# Tuning a nanobody against a GGDEF domain

The target is a GGDEF domain-containing protein from Escherichia coli, possibly just one domain of the full protein. The binder is a 112-residue nanobody.

Target sequence: MSENNGFCVFDIDGFKKINDSLGHLFGDEVLVRVVCLIKSSLPEESGNIYRLGGDEFAIIYRKSKACDLIEILNKVVSFNVGGLECSCSIGVSNSKECNYDNVKMKLLADERLYKSKEKGKKQITIS

Starting nanobody: EVQLVESGGGLVQAGGSLRLSCVASGINANLDSMAWYRQPPGNERDWVATIFDDKTDYADSVKGRFTVSRDNAKNTLYLQMNSLEPEDTATYYCWDVPNDIWGQGTLVTVSS

The predicted pose of the binder on its target:
Amino acid sequence: MSENNGFCVFDIDGFKKINDSLGHLFGDEVLVRVVCLIKSSLPEESGNIYRLGGDEFAIIYRKSKACDLIEILNKVVSFNVGGLECSCSIGVSNSKECNYDNVKMKLLADERLYKSKEKGKKQITIS
Amino acid sequence: EVQLVESGGGLVQAGGSLRLSCVASGINANLDSMAWYRQPPGNERDWVATIFDDKTDYADSVKGRFTVSRDNAKNTLYLQMNSLEPEDTATYYCWDVPNDIWGQGTLVTVSS
């Protein structure tokens, strides 16, 4: 049996509005903050964060324990940059629920990201 | 509890300069993250400049002509406006980002 890896995709809620309201340098600081928050909590041997483009990110997490990954993700569900309250919408999948099919894992995480946005943003969808 | 008061506006001819001031007062007033906006007559407020963590950013229309700065000892944010154009005519506001507080504005009129 392969390990049950975690996969997540997420983006920053209202990122265009942040850039429009405060400038692109402030928006860049928000992006840096997201990466710093995840990297400070994600053990190097357990996974990494990837920027997919714009304000979208993915995390691949080995030896997924749902509570450990969720604790890490909660650091970016709500966070502060320069006094501005920021948030992310997040979708999570795992290899076991997808029969170890990486394409299905990506598609399911994308569906759950969409559900997080439909439910009002600033949250994680894992089921 | 934080209050912002803009000043330094007035009438100036095209090509001239003005320096606007925004004085912050109240408990926990600080200038770490601040922005300048302007509202031209009959229009919505437009972003002009942001200062945060000693970084600055400017709207394309003012880049190279306007400079934001601050004096933490005086709790004052500045906007130095050079090479003014009639299109710069607006009421200028400062915005305290953490506290979500705006000043009442100061009017700048640039005549041709």

The site has two parts: a largely helical stretch from target Asp20 to Glu29, and a strand-and-loop segment from Val81 to Leu84. Residues are numbered sequentially along each chain, without an antibody numbering scheme. All structures and binding effects here are model predictions, not experimental findings.

Each mutant is made from the best design so far, the working design, and compared with it.

## 1. A35H

Does A35H make the association less stable? Yes, it is predicted to be far less stable, so we keep the starting design. Binder Ala35, in CDR1, only grazes target Leu22, and the histidine mutant cannot be placed with confidence. A bulky, polar ring may not fit where a methyl group does.

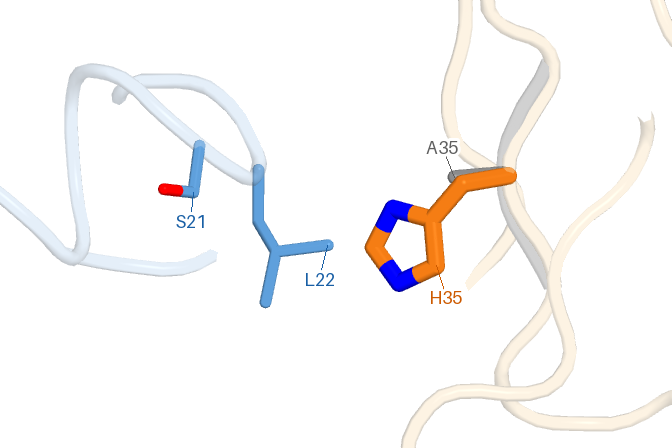
A35H laid onto the earlier design's pose near target Ser21 and Leu22, with the old side chain gray, the new one orange and target residues blue. Dashes in these pictures mark polar contacts in a single prediction; the text counts only contacts that most of the models share.

## 2. F52I

Does the F52I mutant bind more tightly or more loosely? Much more loosely, the model predicts, and alanine-to-serine nuances aside, the working design stays. In CDR2, Phe52 rests against target Leu25, Phe26 and Glu29; with isoleucine, no reliable pose emerges. Both side chains are hydrophobic, so the ring's reach and flat face probably matter.

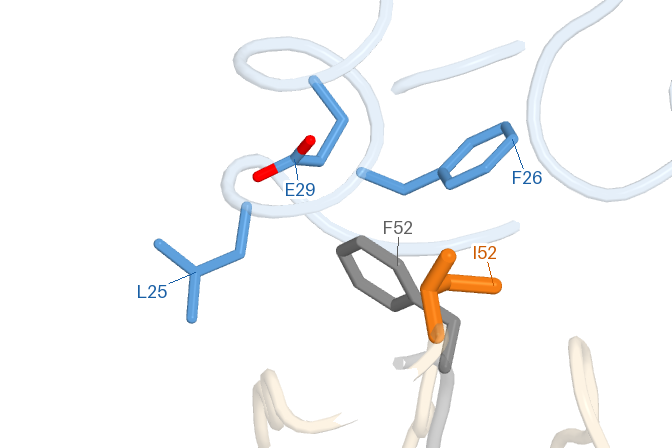
F52I with target Leu25, Phe26 and Glu29.

## 3. S33D

Suppose we introduce S33D: what happens to binding? It is predicted to weaken sharply. Ser33, in CDR1, sits against target Gly82 and hydrogen-bonds to its backbone. The aspartate mutant has no dependable pose, perhaps because a charge is costly to bury here.

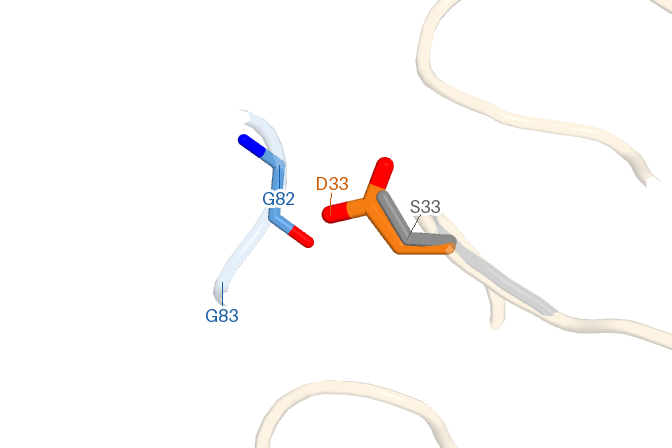
S33D laid onto the earlier design's pose, beside target Gly82 and Gly83.

## 4. S33G

Would you expect S33G to help the binder engage? No, it should hinder engagement badly, and the modelled pose becomes uncertain. Glycine has no side chain to replace serine's contact with target Gly82. It may leave a gap and loosen the loop.

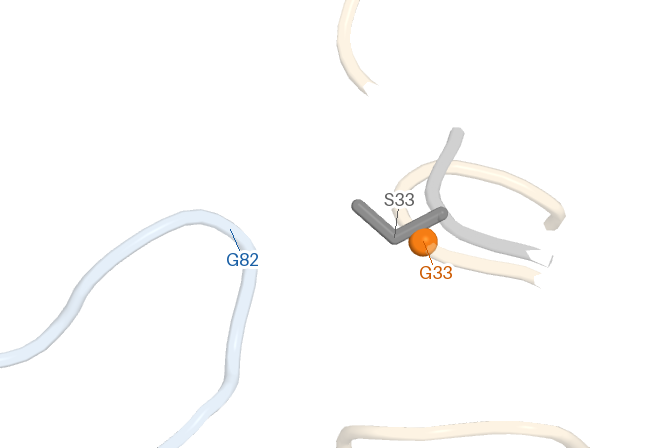
S33G beside target Gly82.

## 5. V97T

If we introduce V97T, should the binder improve? No, expect a steep decline. Val97, in CDR3, leans on target Leu22, and the mutant has no convincing placement. Threonine is nearly the same shape but swaps a methyl for a hydroxyl, which suggests that this contact needs to be nonpolar.

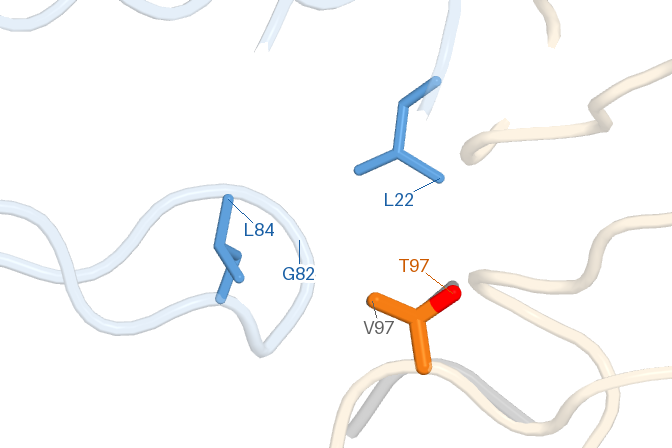
V97T laid onto the earlier design's pose, with target Leu22, Gly82 and Leu84.

## 6. D53R

Does D53R make the association less stable? No, it is predicted to become more stable, and this mutant becomes the working design. Asp53, in CDR2, makes no lasting contact with the target, while arginine just reaches target Glu29. So faint a contact explains little, but removing a negative charge near that glutamate may ease repulsion.

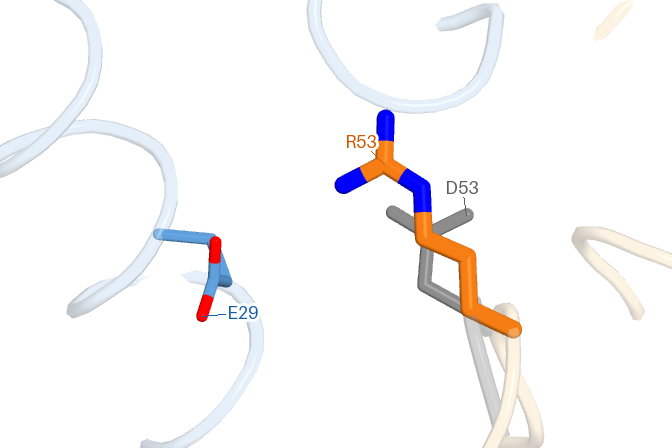
D53R near target Glu29.

## 7. R53Y

Does the R53Y mutant bind more tightly or more loosely? Neither; it is predicted to bind about as well, so Arg53 stays. Tyrosine trades arginine's light touch on target Glu29 for contact with Gly82. Since a neutral residue does as well, losing the aspartate may matter more than gaining a positive charge.

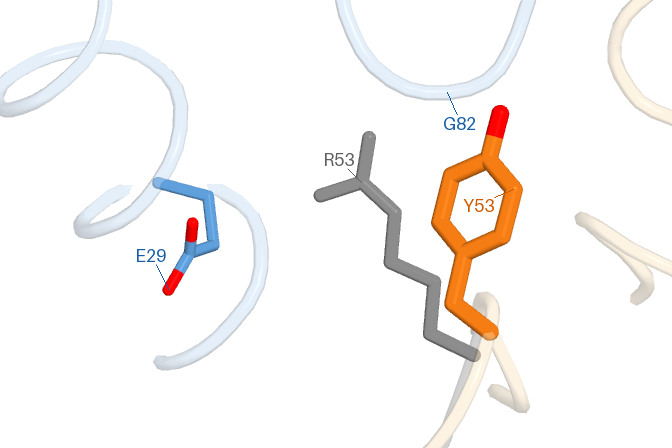
R53Y with target Glu29 and Gly82.

## 8. D57E

Suppose we introduce D57E: what becomes of binding? It would probably weaken a great deal, according to the model. Asp57, in CDR2, hydrogen-bonds to the backbone of target His24 and Leu25 and lies against Leu25. The mutant has no trustworthy pose. Glutamate keeps the charge, but its extra carbon likely carries the carboxylate out of position.

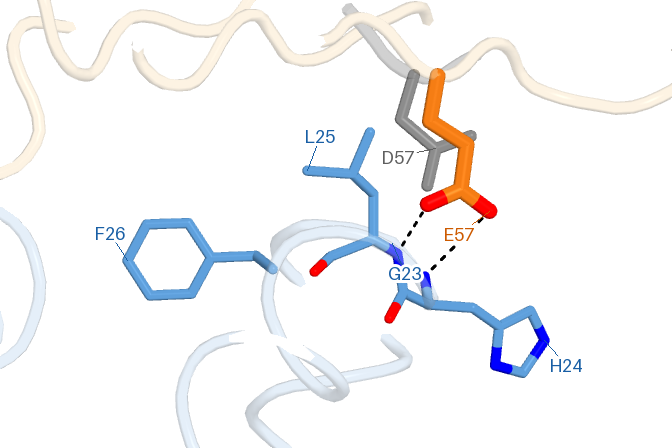
D57E with target Gly23, His24, Leu25 and Phe26.

## 9. F52E

Would you expect F52E to help engagement? No, it is predicted to hinder it severely, leaving the pose unresolved. Glutamate replaces the ring that covers target Leu25, Phe26 and Glu29. A negative charge seems doubly unsuited to a spot beside two hydrophobic side chains and another acid.

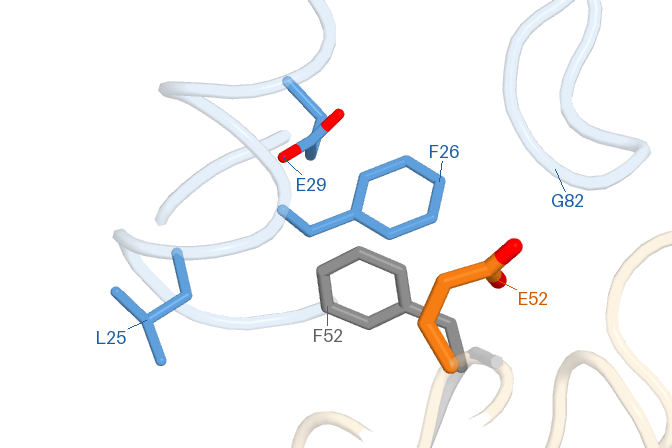
F52E laid onto the earlier design's pose, with target Leu25, Phe26, Glu29 and Gly82.

## 10. W95D

If we introduce W95D, should we expect improvement? No, the prediction is a large decline. Trp95, in CDR3, presses against target Leu22, and the model cannot settle on a pose without it. Small, charged aspartate is presumably a poor substitute for the broad indole surface beside that leucine.

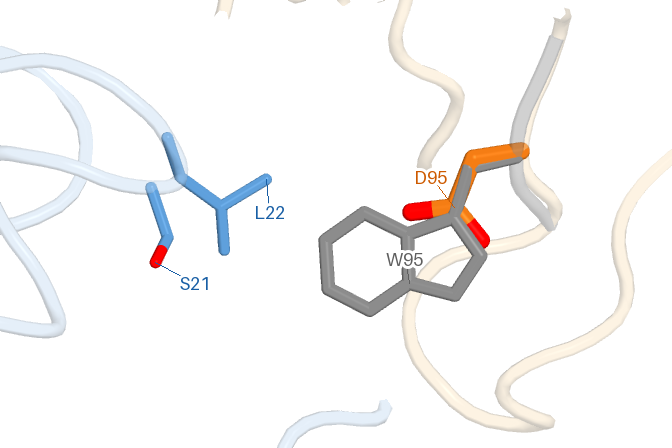
W95D laid onto the earlier design's pose, near target Ser21 and Leu22.

## 11. T50S

Does T50S destabilize the association? Yes, the computed stability falls a long way. Thr50, in CDR2, both touches target Leu22 and hydrogen-bonds to its backbone; the serine mutant's placement is uncertain. Serine keeps the hydroxyl, so the missing methyl may be needed to fill space or to hold that hydroxyl in line.

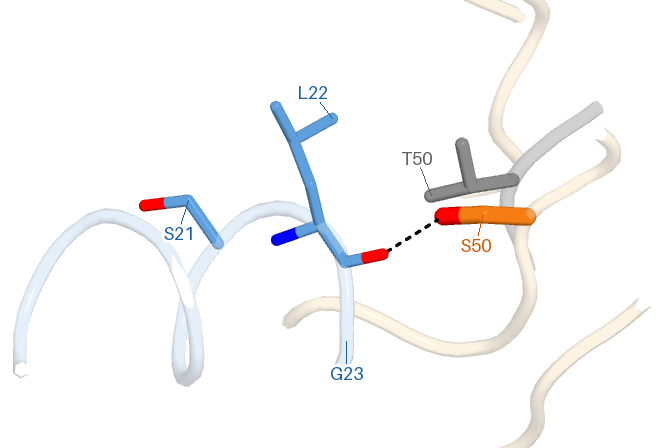
T50S with target Ser21, Leu22 and Gly23.

## 12. D57S

Is the D57S mutant a tighter or a looser binder? Far looser in the prediction, with no well-defined pose. Serine is shorter than aspartate and uncharged, and probably cannot reproduce its hydrogen bonds to target His24 and Leu25. Together with the glutamate result, this suggests that both length and chemistry count.

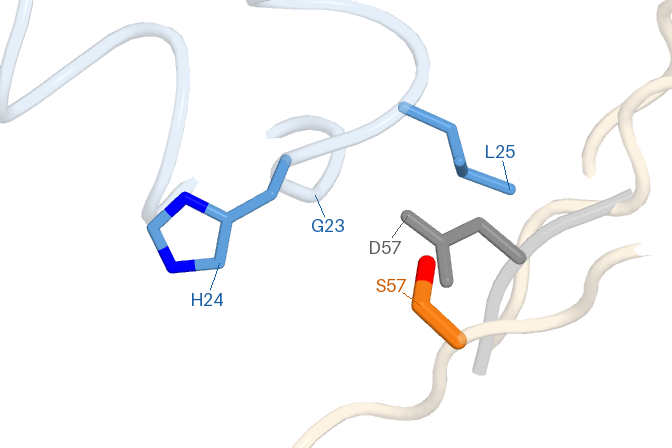
D57S with target Gly23, His24 and Leu25.

## 13. S33K

Suppose we introduce S33K: how does binding respond? It is expected to weaken greatly. Serine's hydrogen bond to the backbone of target Gly82 has no clear replacement, as the lysine mutant cannot be positioned reliably. With aspartate also faring poorly, this spot appears to dislike charge of either sign.

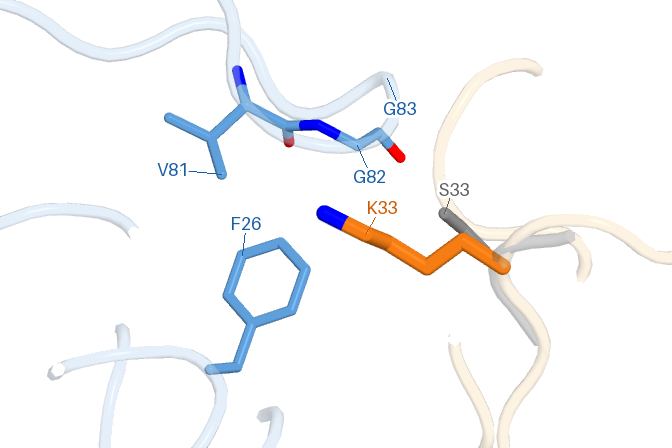
S33K laid onto the earlier design's pose, with target Phe26, Val81, Gly82 and Gly83.

## 14. S33L

Would you expect S33L to help the binder engage? Yes, it is predicted to help, and it joins D53R in the working design. Leucine gives up the hydrogen bond to target Gly82 and nestles against target Phe26 instead. Elsewhere, binder Phe52 gains contact with target Val81 and binder Lys55 fits against target Glu29, while binder Tyr37 loses some packing with target Ser21.

The hydrogen bond is therefore dispensable in the model. Leucine seems to repay its loss with an uncharged, hydrophobic surface, which aspartate, glycine and lysine cannot match.

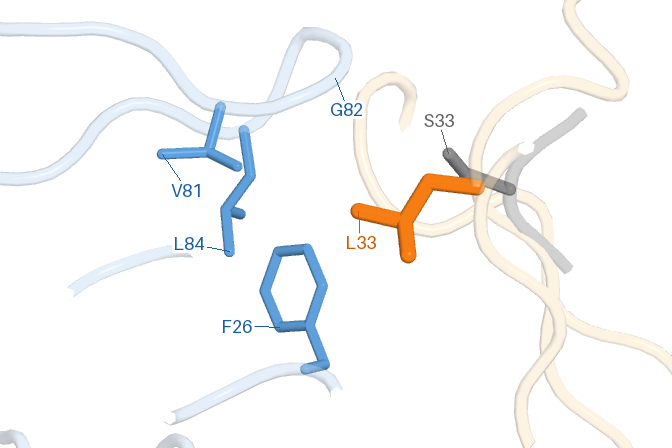
S33L with target Phe26, Val81, Gly82 and Leu84.

## 15. N30Y

If we introduce N30Y, should the binder improve? No, expect no meaningful change, so Asn30 stays. This CDR1 residue skims target Gly82, and tyrosine only skims Gly82 and Gly83. The position is probably too peripheral for a larger side chain to add much.

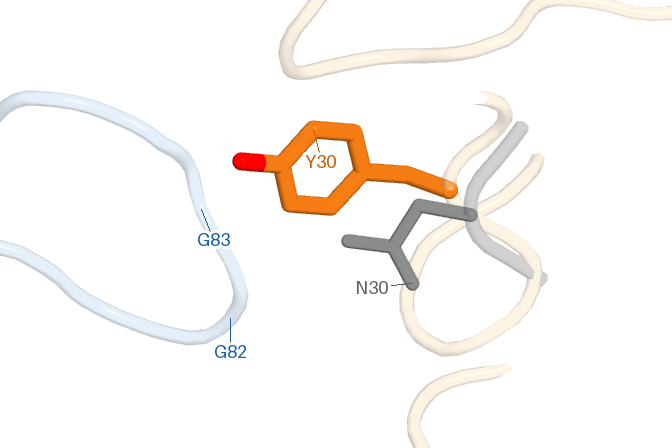
N30Y near target Gly82 and Gly83.

## 16. P98S

Does P98S make the association less stable? No, predicted stability is about the same, and we keep proline. Either residue at this CDR3 position rests on target Gly83, so the proline ring seems unnecessary. The mutant adds contacts between binder Leu33 and target Gly82 and between binder Tyr37 and target Ser21, without a clear benefit.

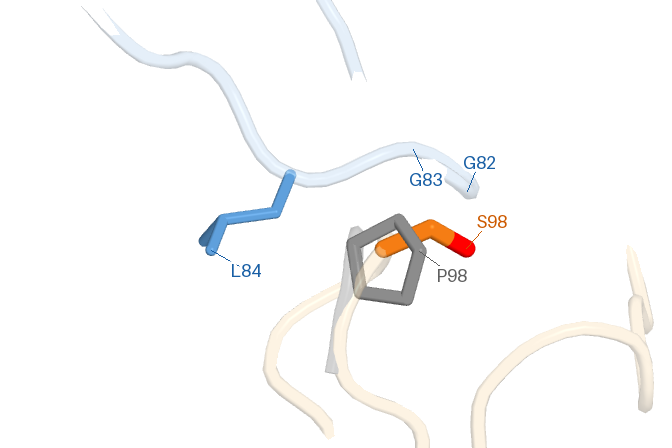
P98S with target Gly82, Gly83 and Leu84.

## What this target wants

The best design carries S33L and D53R. It is predicted to bind far better than the starting nanobody, with a confidently modelled interface.

Final nanobody: EVQLVESGGGLVQAGGSLRLSCVASGINANLDLMAWYRQPPGNERDWVATIFRDKTDYADSVKGRFTVSRDNAKNTLYLQMNSLEPEDTATYYCWDVPNDIWGQGTLVTVSS

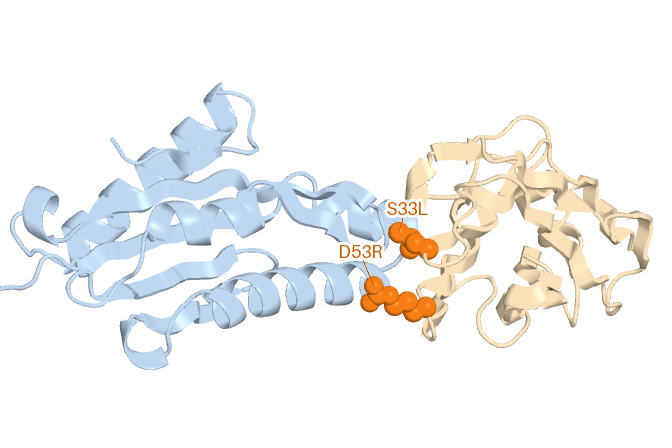
The whole final complex, with the target pale blue, the binder pale orange and the side chains that differ from the start shown as orange spheres.

The predictions favor a close, largely nonpolar enclosure for target Leu22, built from binder Trp47, Thr50, Trp95 and Val97, with a small residue at binder position 35. Around target Phe26, they favor an aromatic ring at binder position 52 and hydrophobic leucine at 33.

The favored polar contacts are precise. Binder Asp57 bonds to the backbone of target His24 and Leu25, and binder Thr50 to that of Leu22; even close substitutes fare poorly. Binder Tyr37 also bonds to the backbone of target Ser21, and binder Lys55 forms a salt bridge with target Glu29, though these two, like Trp47, are untested by mutation.

There is more freedom at the edges: binder positions 30 and 98 tolerate the changes tried, and 53 does as well with tyrosine as with arginine. The predictions argue against aspartate at 53, charge or glycine at 33, replacing the ring at 52, and added polarity or a poorer fit around target Leu22.